The target was a YCII-related domain-containing protein.

Target sequence: MLSRSLLRPIPLCKKPLSQSLAPSLTLVTSRRSMASKAKKEFLCILPDKPNSLERRLQVRPTHYEDVKGLVSSGALVAGGAMLESHAGEGETPAFKGSMIVYTAANAEEVKELIKSDIYARSGVWDVEKAQIIPYVSAVREPLP

Starting minibinder sequence: MSEKKLEILEEFYEEYLEDLEFWFSFFKKNSDKDEKEQRSLIKVFFSNMKDIVEKYEKKLENQ

The two are predicted to dock like this:
């Protein structure tokens, strides 16, 4: 049980946010990192907040770089942008949000993956409206 | 202070602190980005933090 309780004491400490979060005990062990054969897929629908397009474009390069690590570790197995409609000319599409299939032991781990994304931390995604749906992948093929 | 208002302030504290810690760590890790990109990201940071303040001000006003 984790409960690291409540307090994250202090802020702006010298430690990076993720680093001192609780190794050892608390981090019950970053289950996703190792490994549990019990990892499951979760289909996530992550709507954008109103008026978030400029922020999305400003942080998108960072988001793409960050997701490379999730892909290589197996934590993210499908993902893309949701649109109002397909753009016909290579213009910036009208984004509605993101769809991502994460792998994790449970939905709580998925919530943490969502919250750690720069899209969540910069106000691109409306995290309060996110849907996290247990999922079983049957087909996953690239667009020909 | 009512118990409900205190709960809202605690939620604000946790959300604000988490995002503040995230962005501070982010700027340290990404200190090598060029100056235009850094300025753009700093604007995003401040816009996000302002949105959090406004969100919780409204929640308190609705109590």
């Amino acid at each position: 049980m984790l409960s690291r309780s409540l307090l994250r004491p202090i802020p702006l400490c010298k430690k990076p946010l993720s680093q001192s979060l609780a190794p050892s005990l608390t981090l019950v062990t970053s289950r996703r990192s190792m490994a549990s054969k019990a990892k499951k897929e979760f289909l996530c629908i992550l709507p954008d907040k109103p008026n978030s397009l400029e922020r999305r474009l400003q942080v998108r390069p960072t988001h793409y770089e960050d997701v490379k690590g999730l892909v290589s570790s197996g934590a993210l197995v499908a993902g893309g942008a949701m649109l109002e409609s397909h753009a016909g000319e290579g213009e910036t599409p009208a984004f509605k949000g993101s769809m991502i299939v994460y792998t994790a032991a449970n939905a709580e781990e998925v919530k943490e993956l969502i919250k750690s994304d720069i899209y969540a931390r910069s106000g691109v995604w409306d995290v309060e409206k996110a849907q996290i749906i247990p999922y079983v992948s049957a087909v996953r093929e690239p667009l020909p | 202070m009512s118990e409900k208002k205190l709960e809202i302030l605690e939620e604000f504290y946790e959300e604000y602190l988490e995002d503040l810690e995230f962005w501070f760590s982010f700027f340290k890790k990404n200190s090598d980005k060029d100056e235009k990109e850094q300025r753009s990201l700093i604007k995003v940071f401040f816009s996000n933090m302002k949105d959090i303040v406004e969100k919780y001000e409204k929640k308190l006003e609705n109590q």

All structures and outcomes below reflect a computed view of the interface, not laboratory measurements.

With histidine in place of Ser40, glutamine in place of Val44 and aspartate in place of Asn48, the binder ranked far below the starting design in predicted binding. On its second helix, Ser40 had hydrogen-bonded to target Gln58, Val44 had rested against target Arg55, Gln58, Val59 and Ser122, and Asn48 had hydrogen-bonded to the target backbone at Arg121 and Gly123. The mutant could not be placed reliably, and no single mutation could be blamed. The starting sequence remained the working design.

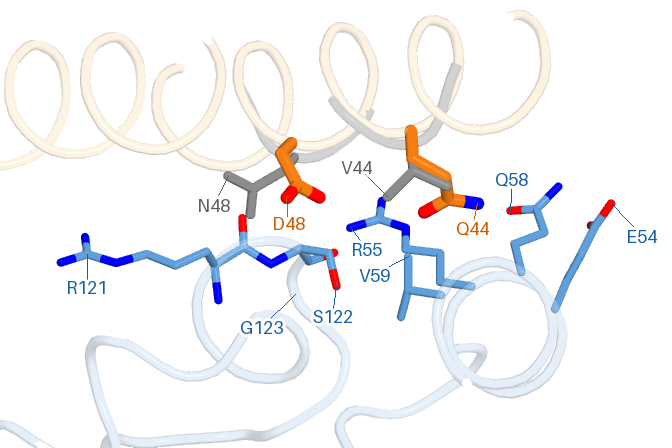
Glutamine in place of Val44 and aspartate in place of Asn48, overlaid on the earlier pose near target Val59 and Ser122, with old side chains gray, new ones orange and target residues blue. Here and below, any dashes link polar atoms that lie close in one sampled model; the text follows the consensus of the predictions, so the two can differ.

Applied to the working design, glycine in place of Asp19, methionine in place of Lys33 and arginine in place of Lys55 strongly disfavored predicted binding. The binder's Asp19 and Lys55 had formed salt bridges with target Arg121 and Glu128, respectively, while its loop residue Lys33 had grazed target Thr62. No dependable pose emerged. Glycine removes the charge and tends to loosen helices, but its share of the loss was not isolated.

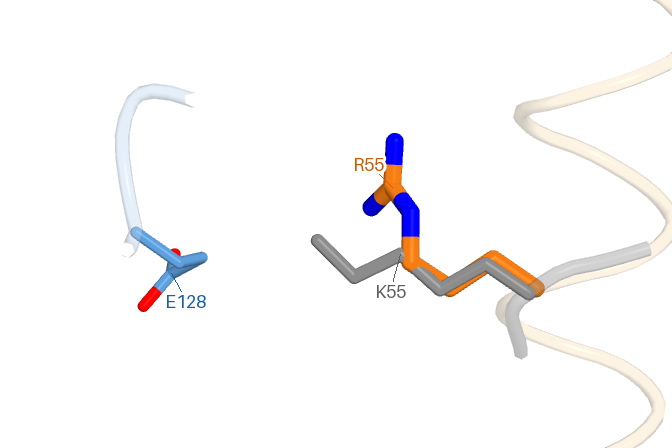
Arginine in place of Lys55, with target Glu128.

With lysine in place of Glu18, binding was predicted to be greatly reduced. This first-helix glutamate had lain against target Arg121 and formed a salt bridge with it. The mutant had no well-defined position on the target, plausibly because reversing the charge turned attraction into repulsion.

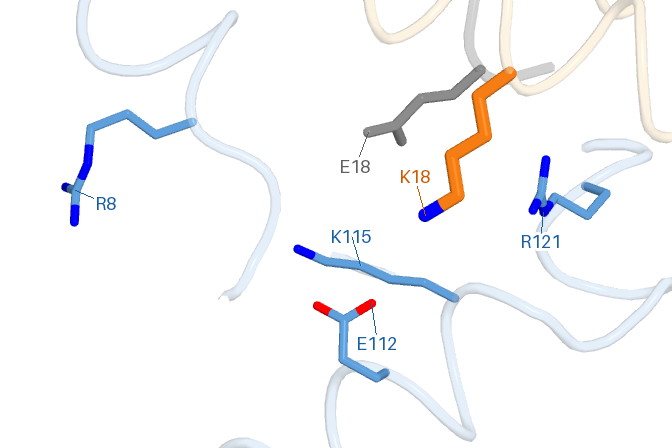
Lysine in place of Glu18, with target Lys115 and Arg121.

Of the working design and a mutant with aspartate in place of Glu21, neither was clearly the better predicted binder. Glu21, on the binder's first helix, had touched target Leu17. The shorter aspartate made no lasting contact and the pose shifted, which suggested that this contact was dispensable. The mutation was not kept.

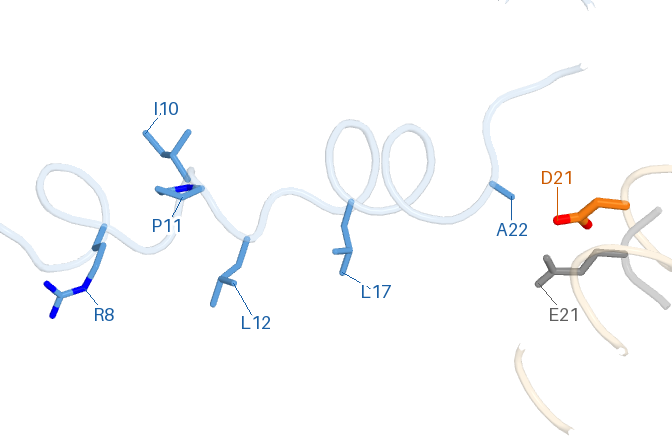
Aspartate in place of Glu21, with target Leu12 and Leu17.

The computed verdict on tryptophan in place of Phe22, arginine in place of Leu41 and glutamate in place of Asp51 was sharply reduced binding. The binder's Phe22 had packed against target Ile118 and Arg121, its Leu41 had brushed target Gln58 and Val59, and its Asp51 had formed a salt bridge with target Arg55. Every replacement was larger, so crowding was possible, but there was no trustworthy pose to show it.

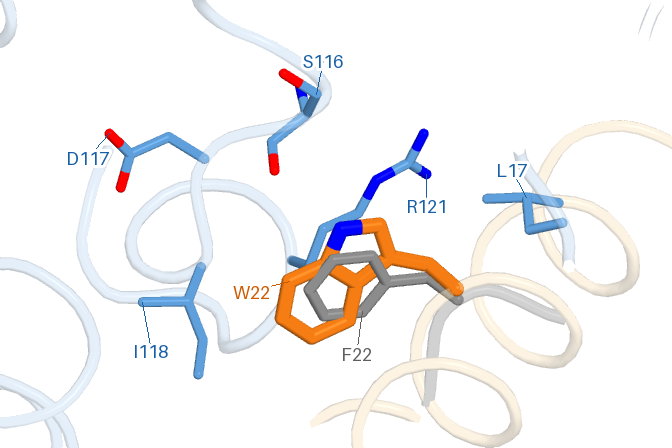
Tryptophan in place of Phe22, overlaid on the earlier pose with target Ser116, Ile118 and Arg121.

The binder was modified with methionine in place of Tyr13, leucine in place of Val44 and tyrosine in place of Asp51, and its predicted affinity fell steeply. Its Tyr13 had made no consistent contact, whereas its Val44 and Asp51 had both met target Arg55. Leucine may have been too large for the valine's site, and tyrosine could not supply the aspartate's charge. The mutant's placement was too uncertain to distinguish these explanations.

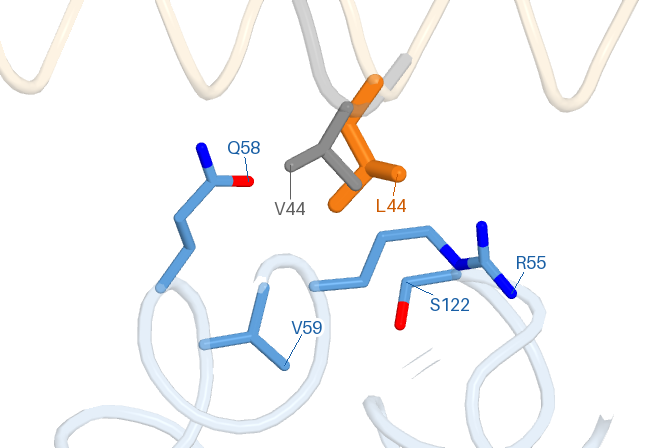
Leucine in place of Val44, with target Arg55, Gln58, Val59 and Ser122.

With glutamate in place of Asn48, the mutant ranked far below the working design as a predicted binder. The asparagine had rested on target Ser122 while hydrogen-bonding to the backbone on either side. An amide can donate hydrogen bonds to backbone carbonyls, whereas a carboxylate cannot. That difference, along with the added length, may explain why no convincing complex appeared.

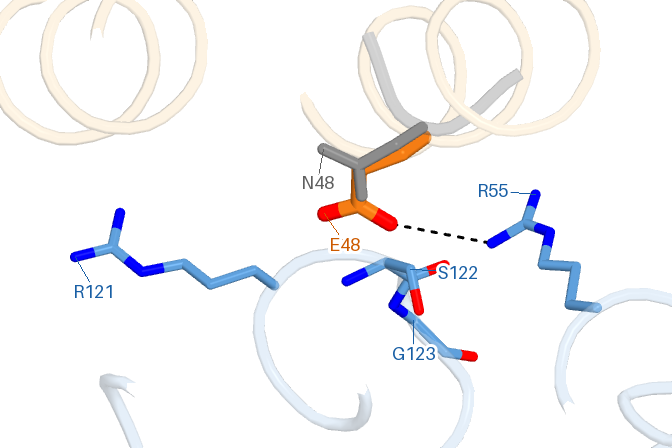
Glutamate in place of Asn48, with target Arg121, Ser122 and Gly123.

Applied to the working design, serine in place of Phe26 disfavored modelled binding. The ring had projected from the binder's first helix onto target Thr62 and Ile118. The mutant's pose was uncertain, but a small polar side chain would probably leave the nonpolar parts of those residues uncovered.

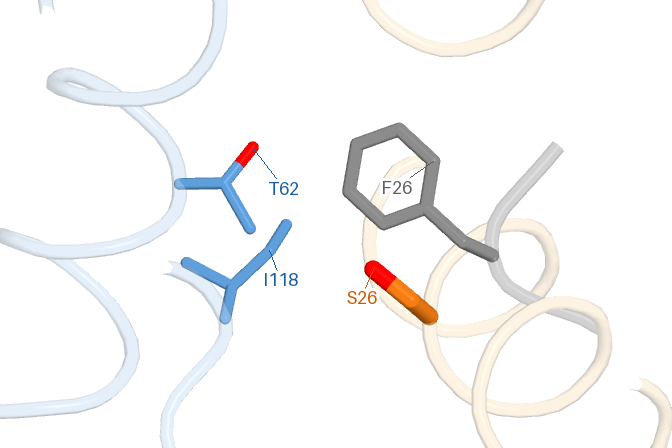
Serine in place of Phe26, with target Thr62 and Ile118.

With glutamine in place of Leu41, binding was expected to be much reduced. This second-helix leucine had made only glancing contact with target Gln58 and Val59, so the contacts did not explain the size of the loss or the lack of a reliable pose. Its hydrophobic side chain may have helped hold the binder's helices together.

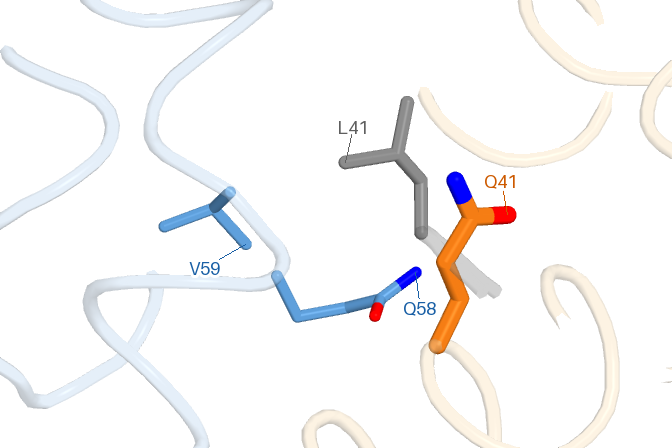
Glutamine in place of Leu41, with target Gln58 and Val59.

Between the working design and a mutant with tyrosine in place of Ser40, glutamate in place of Asn48 and glutamine in place of Asp51, the better predicted binder was the working design, by far. The mutations replaced the polar partners of target Gln58, Arg55 and the backbone around Ser122, leaving no clear binding arrangement. Glutamate at binder position 48 had been very damaging alone, so little could be learned about its companions.

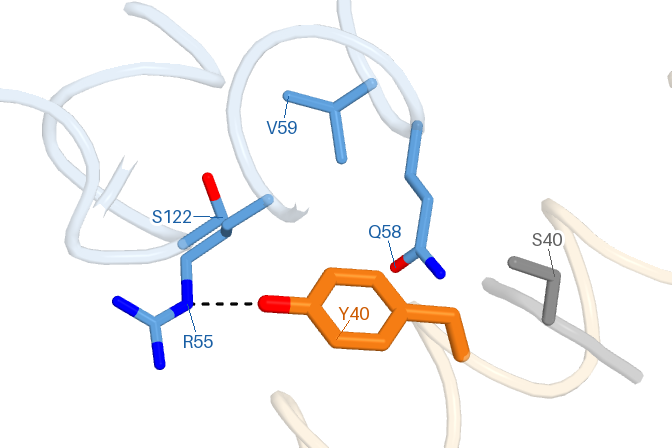
Tyrosine in place of Ser40, with target Gln58 and Val59.

For isoleucine in place of Glu21, glutamate in place of Phe22 and methionine in place of Ser25, the predicted verdict was much weaker binding. On the binder's first helix, Ser25 had lacked a regular partner, and Glu21 had already tolerated a change. Suspicion therefore fell on exchanging the ring beside target Ile118 and Arg121 for a charged group, although this was not tested alone and the mutant's pose was unresolved.

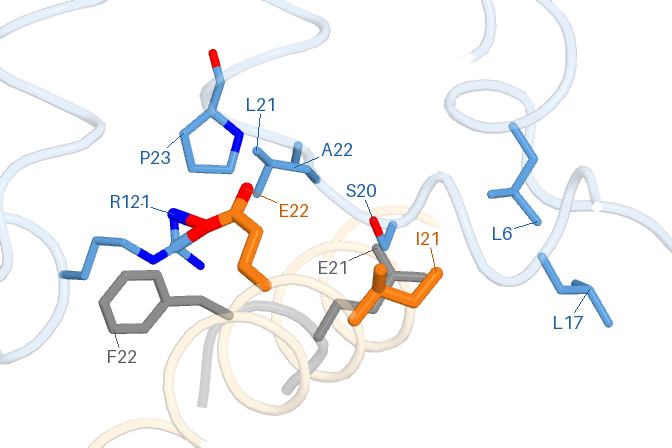
Glutamate in place of Phe22 and isoleucine in place of Glu21, with target Leu17 and Arg121.

When the binder received glutamine in place of Glu18, its computed affinity held roughly steady. Glutamine still lay against target Arg121, and a hydrogen bond replaced the salt bridge. Taken with the lysine mutant, this suggested that the position accepted an acidic or neutral partner for the arginine, but not a positive one. The working design kept its glutamate.

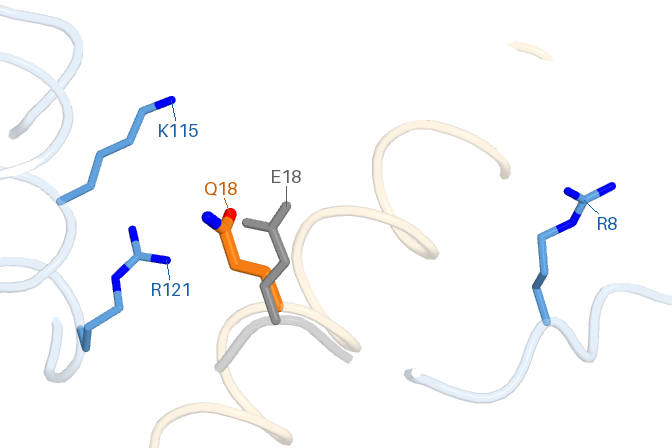
Glutamine in place of Glu18, with target Lys115 and Arg121.

With aspartate in place of Ser47, the binder ranked above the working design, until then still the starting sequence, in predicted binding. The pose shifted, yet this second-helix residue only skimmed target Arg55 both before and after. A negative charge near the arginine may have added longer-range attraction, but direct contacts did not account for the gain. This mutant became the working design.

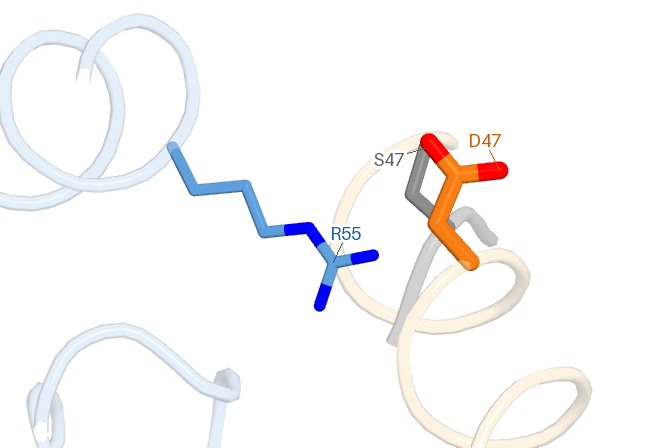
Aspartate in place of Ser47, with target Arg55.

Applied to this new working design, threonine in place of Asp19 disfavored predicted binding. The aspartate's salt bridge to target Arg121 gave way to a faint contact. The binder's Glu18 also lost its salt bridge to that arginine, and its Trp23 lost both its packing against target Ile118 and its hydrogen bond to the Arg121 backbone. The aspartate thus appeared to help seat its first-helix neighbors, and it was retained.

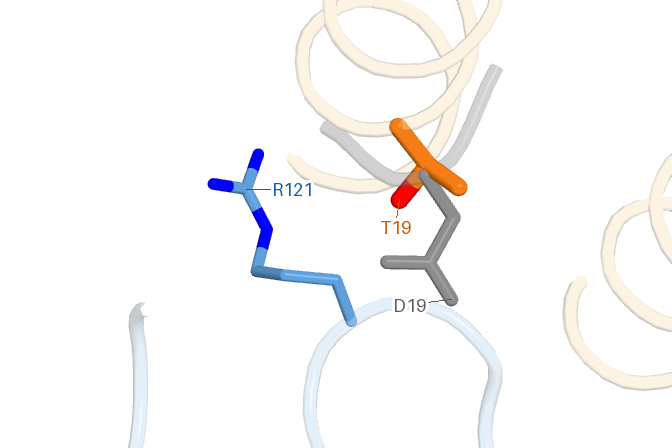
Threonine in place of Asp19, with target Arg121.

With aspartate in place of Glu18, tryptophan in place of Asp19 and glutamine in place of Trp23, modelled binding was severely reduced. The binder's original acids had paired with target Arg121, while its Trp23 had bonded to that residue's backbone and covered target Ile118 and Ser122. Shortening one acid, removing the other and replacing the ring at position 23 probably dismantled this cluster, and no credible pose remained.

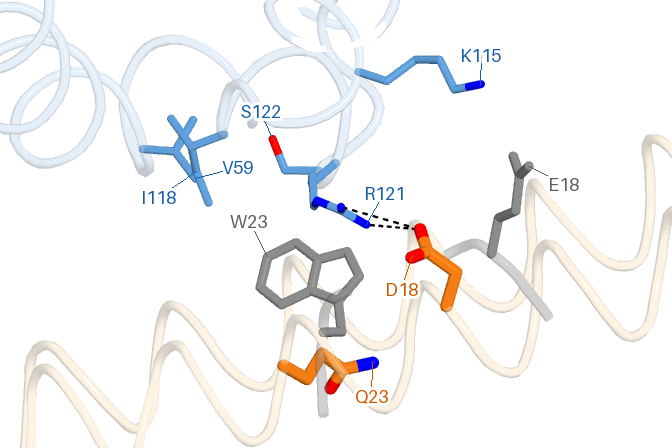
Aspartate in place of Glu18 and glutamine in place of Trp23, with target Ile118, Arg121 and Ser122.

Of the working design and a mutant with threonine in place of Asp19, tyrosine in place of Phe26 and glutamate in place of Lys36, the working design was predicted to bind far better. The binder's Phe26 had covered target Thr62 and Ile118, while its Lys36 had had no stable partner. The threonine, already harmful alone, again removed an acid facing target Arg121. The mutant could not be positioned with confidence, and the roles of the other mutations stayed open.

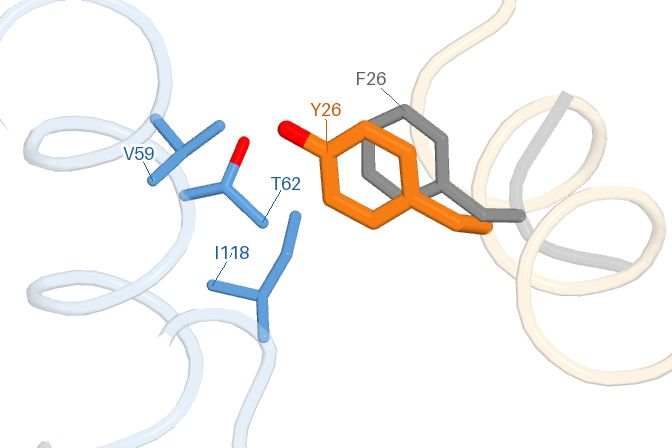
Tyrosine in place of Phe26, overlaid on the earlier pose with target Thr62 and Ile118.

The computed verdict on tyrosine in place of Lys55 was reduced binding. This second-helix lysine had formed a salt bridge with target Glu128, whereas tyrosine found no lasting partner. The binder's Asn48 also lost its hydrogen bond to the backbone of target Gly123, so the cost could not simply be assigned to the missing charge.

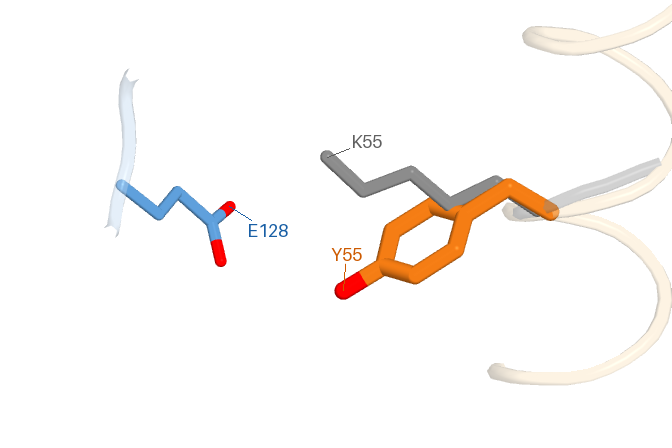
Tyrosine in place of Lys55, with target Glu128 and the old binder overlaid on the new pose.

The binder was modified with glutamate in place of Lys55, and its predicted affinity stayed about level. The salt bridge was replaced by a negative charge close to target Glu128, normally an unfavorable pairing. The bridge therefore seemed to matter little, and tyrosine's penalty may have come from its bulky ring. The working design was left unchanged.

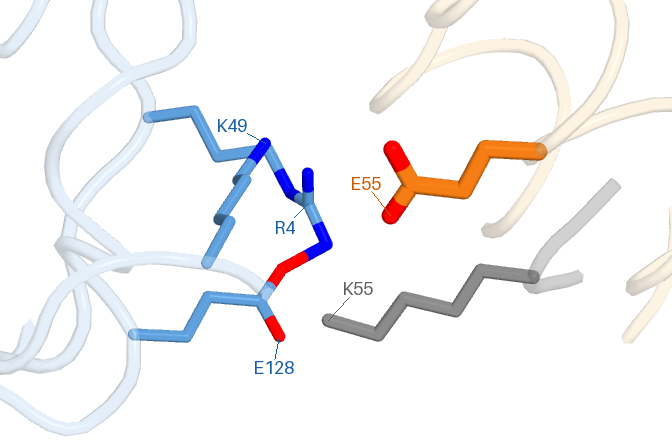
Glutamate in place of Lys55, with target Arg4, Lys49 and Glu128.

With lysine in place of Glu11, lysine in place of Glu14 and tyrosine in place of Phe26, the binder ranked above the working design in predicted binding. Its Tyr26 preserved the ring's packing against target Thr62 and Ile118, extended it to Asp66, and hydrogen-bonded to Thr62 and Asp66. Elsewhere, the binder's Lys29 gained a salt bridge to target Asp66, its Phe22 reached target Ser116, and its Glu18 added a backbone hydrogen bond with target Arg121. Contacts from binder Val44, Asn48 and Lys55 to target Arg55, Gly123 and Glu128, respectively, were lost.

A hydroxyl-bearing ring plausibly suited this partly polar patch. However, tyrosine was never tested alone, and it had also appeared in the much poorer mutant that lacked the binder's Asp19. The new lysines, like the glutamates before them, made no persistent target contact, but they changed the binder's overall charge and may have contributed. All three mutations were kept.

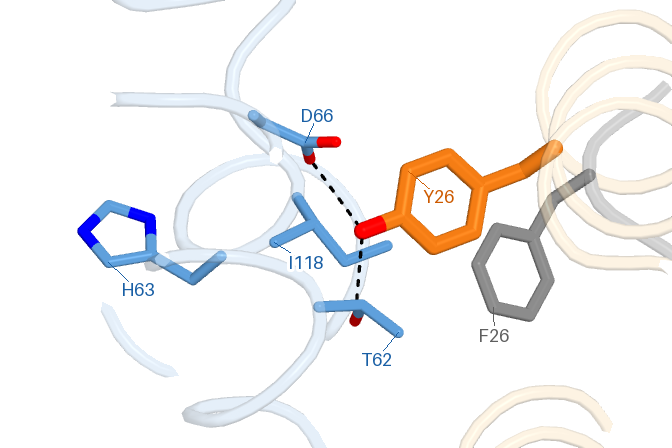
Tyrosine in place of Phe26, with target Thr62, His63, Asp66 and Ile118.

The best design overall thus carried Lys11, Lys14, Tyr26 and Asp47. It ranked far above the starting design in predicted binding, and its interface was modelled with confidence.

Final sequence: MSEKKLEILEKFYKEYLEDLEFWFSYFKKNSDKDEKEQRSLIKVFFDNMKDIVEKYEKKLENQ

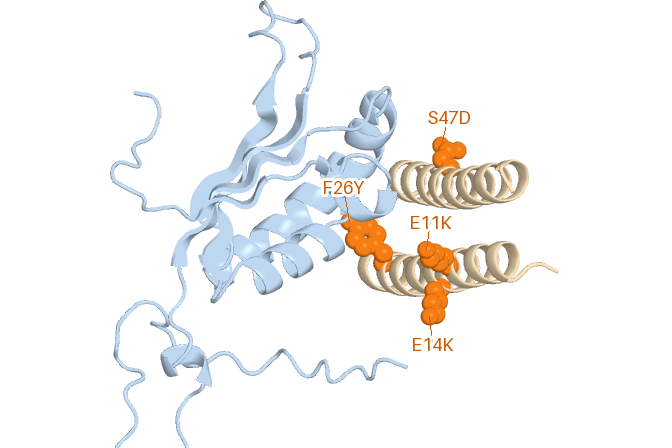
The whole final complex, with the target pale blue, the binder pale orange and the side chains that differ from the start as orange spheres.

The predictions favored a binder that surrounded target Arg121 and covered the nearby Ile118. On the binder's first helix, this meant aspartate at position 19, glutamate or glutamine at 18, and the aromatic rings of Phe22 and Trp23, although those two were only changed alongside other residues. Binder position 26 favored a ring over target Thr62 and Ile118. In the best combination it was tyrosine, which joined binder Lys29 in engaging target Asp66 and was accompanied by lysines at 11 and 14.

On the binder's second helix, the favored design had an amide at position 48 for the target backbone, a hydrophobic leucine at 41, and the compact Ser40 and Val44 against target Gln58. It placed aspartates at 47 and 51 near target Arg55, with the latter forming the salt bridge. Binder position 21 tolerated aspartate, and position 55 tolerated either charge. The clearest things to avoid in the binder, each predicted to weaken binding on its own, were lysine at 18, threonine at 19, serine at 26, glutamine at 41, glutamate at 48 and tyrosine at 55.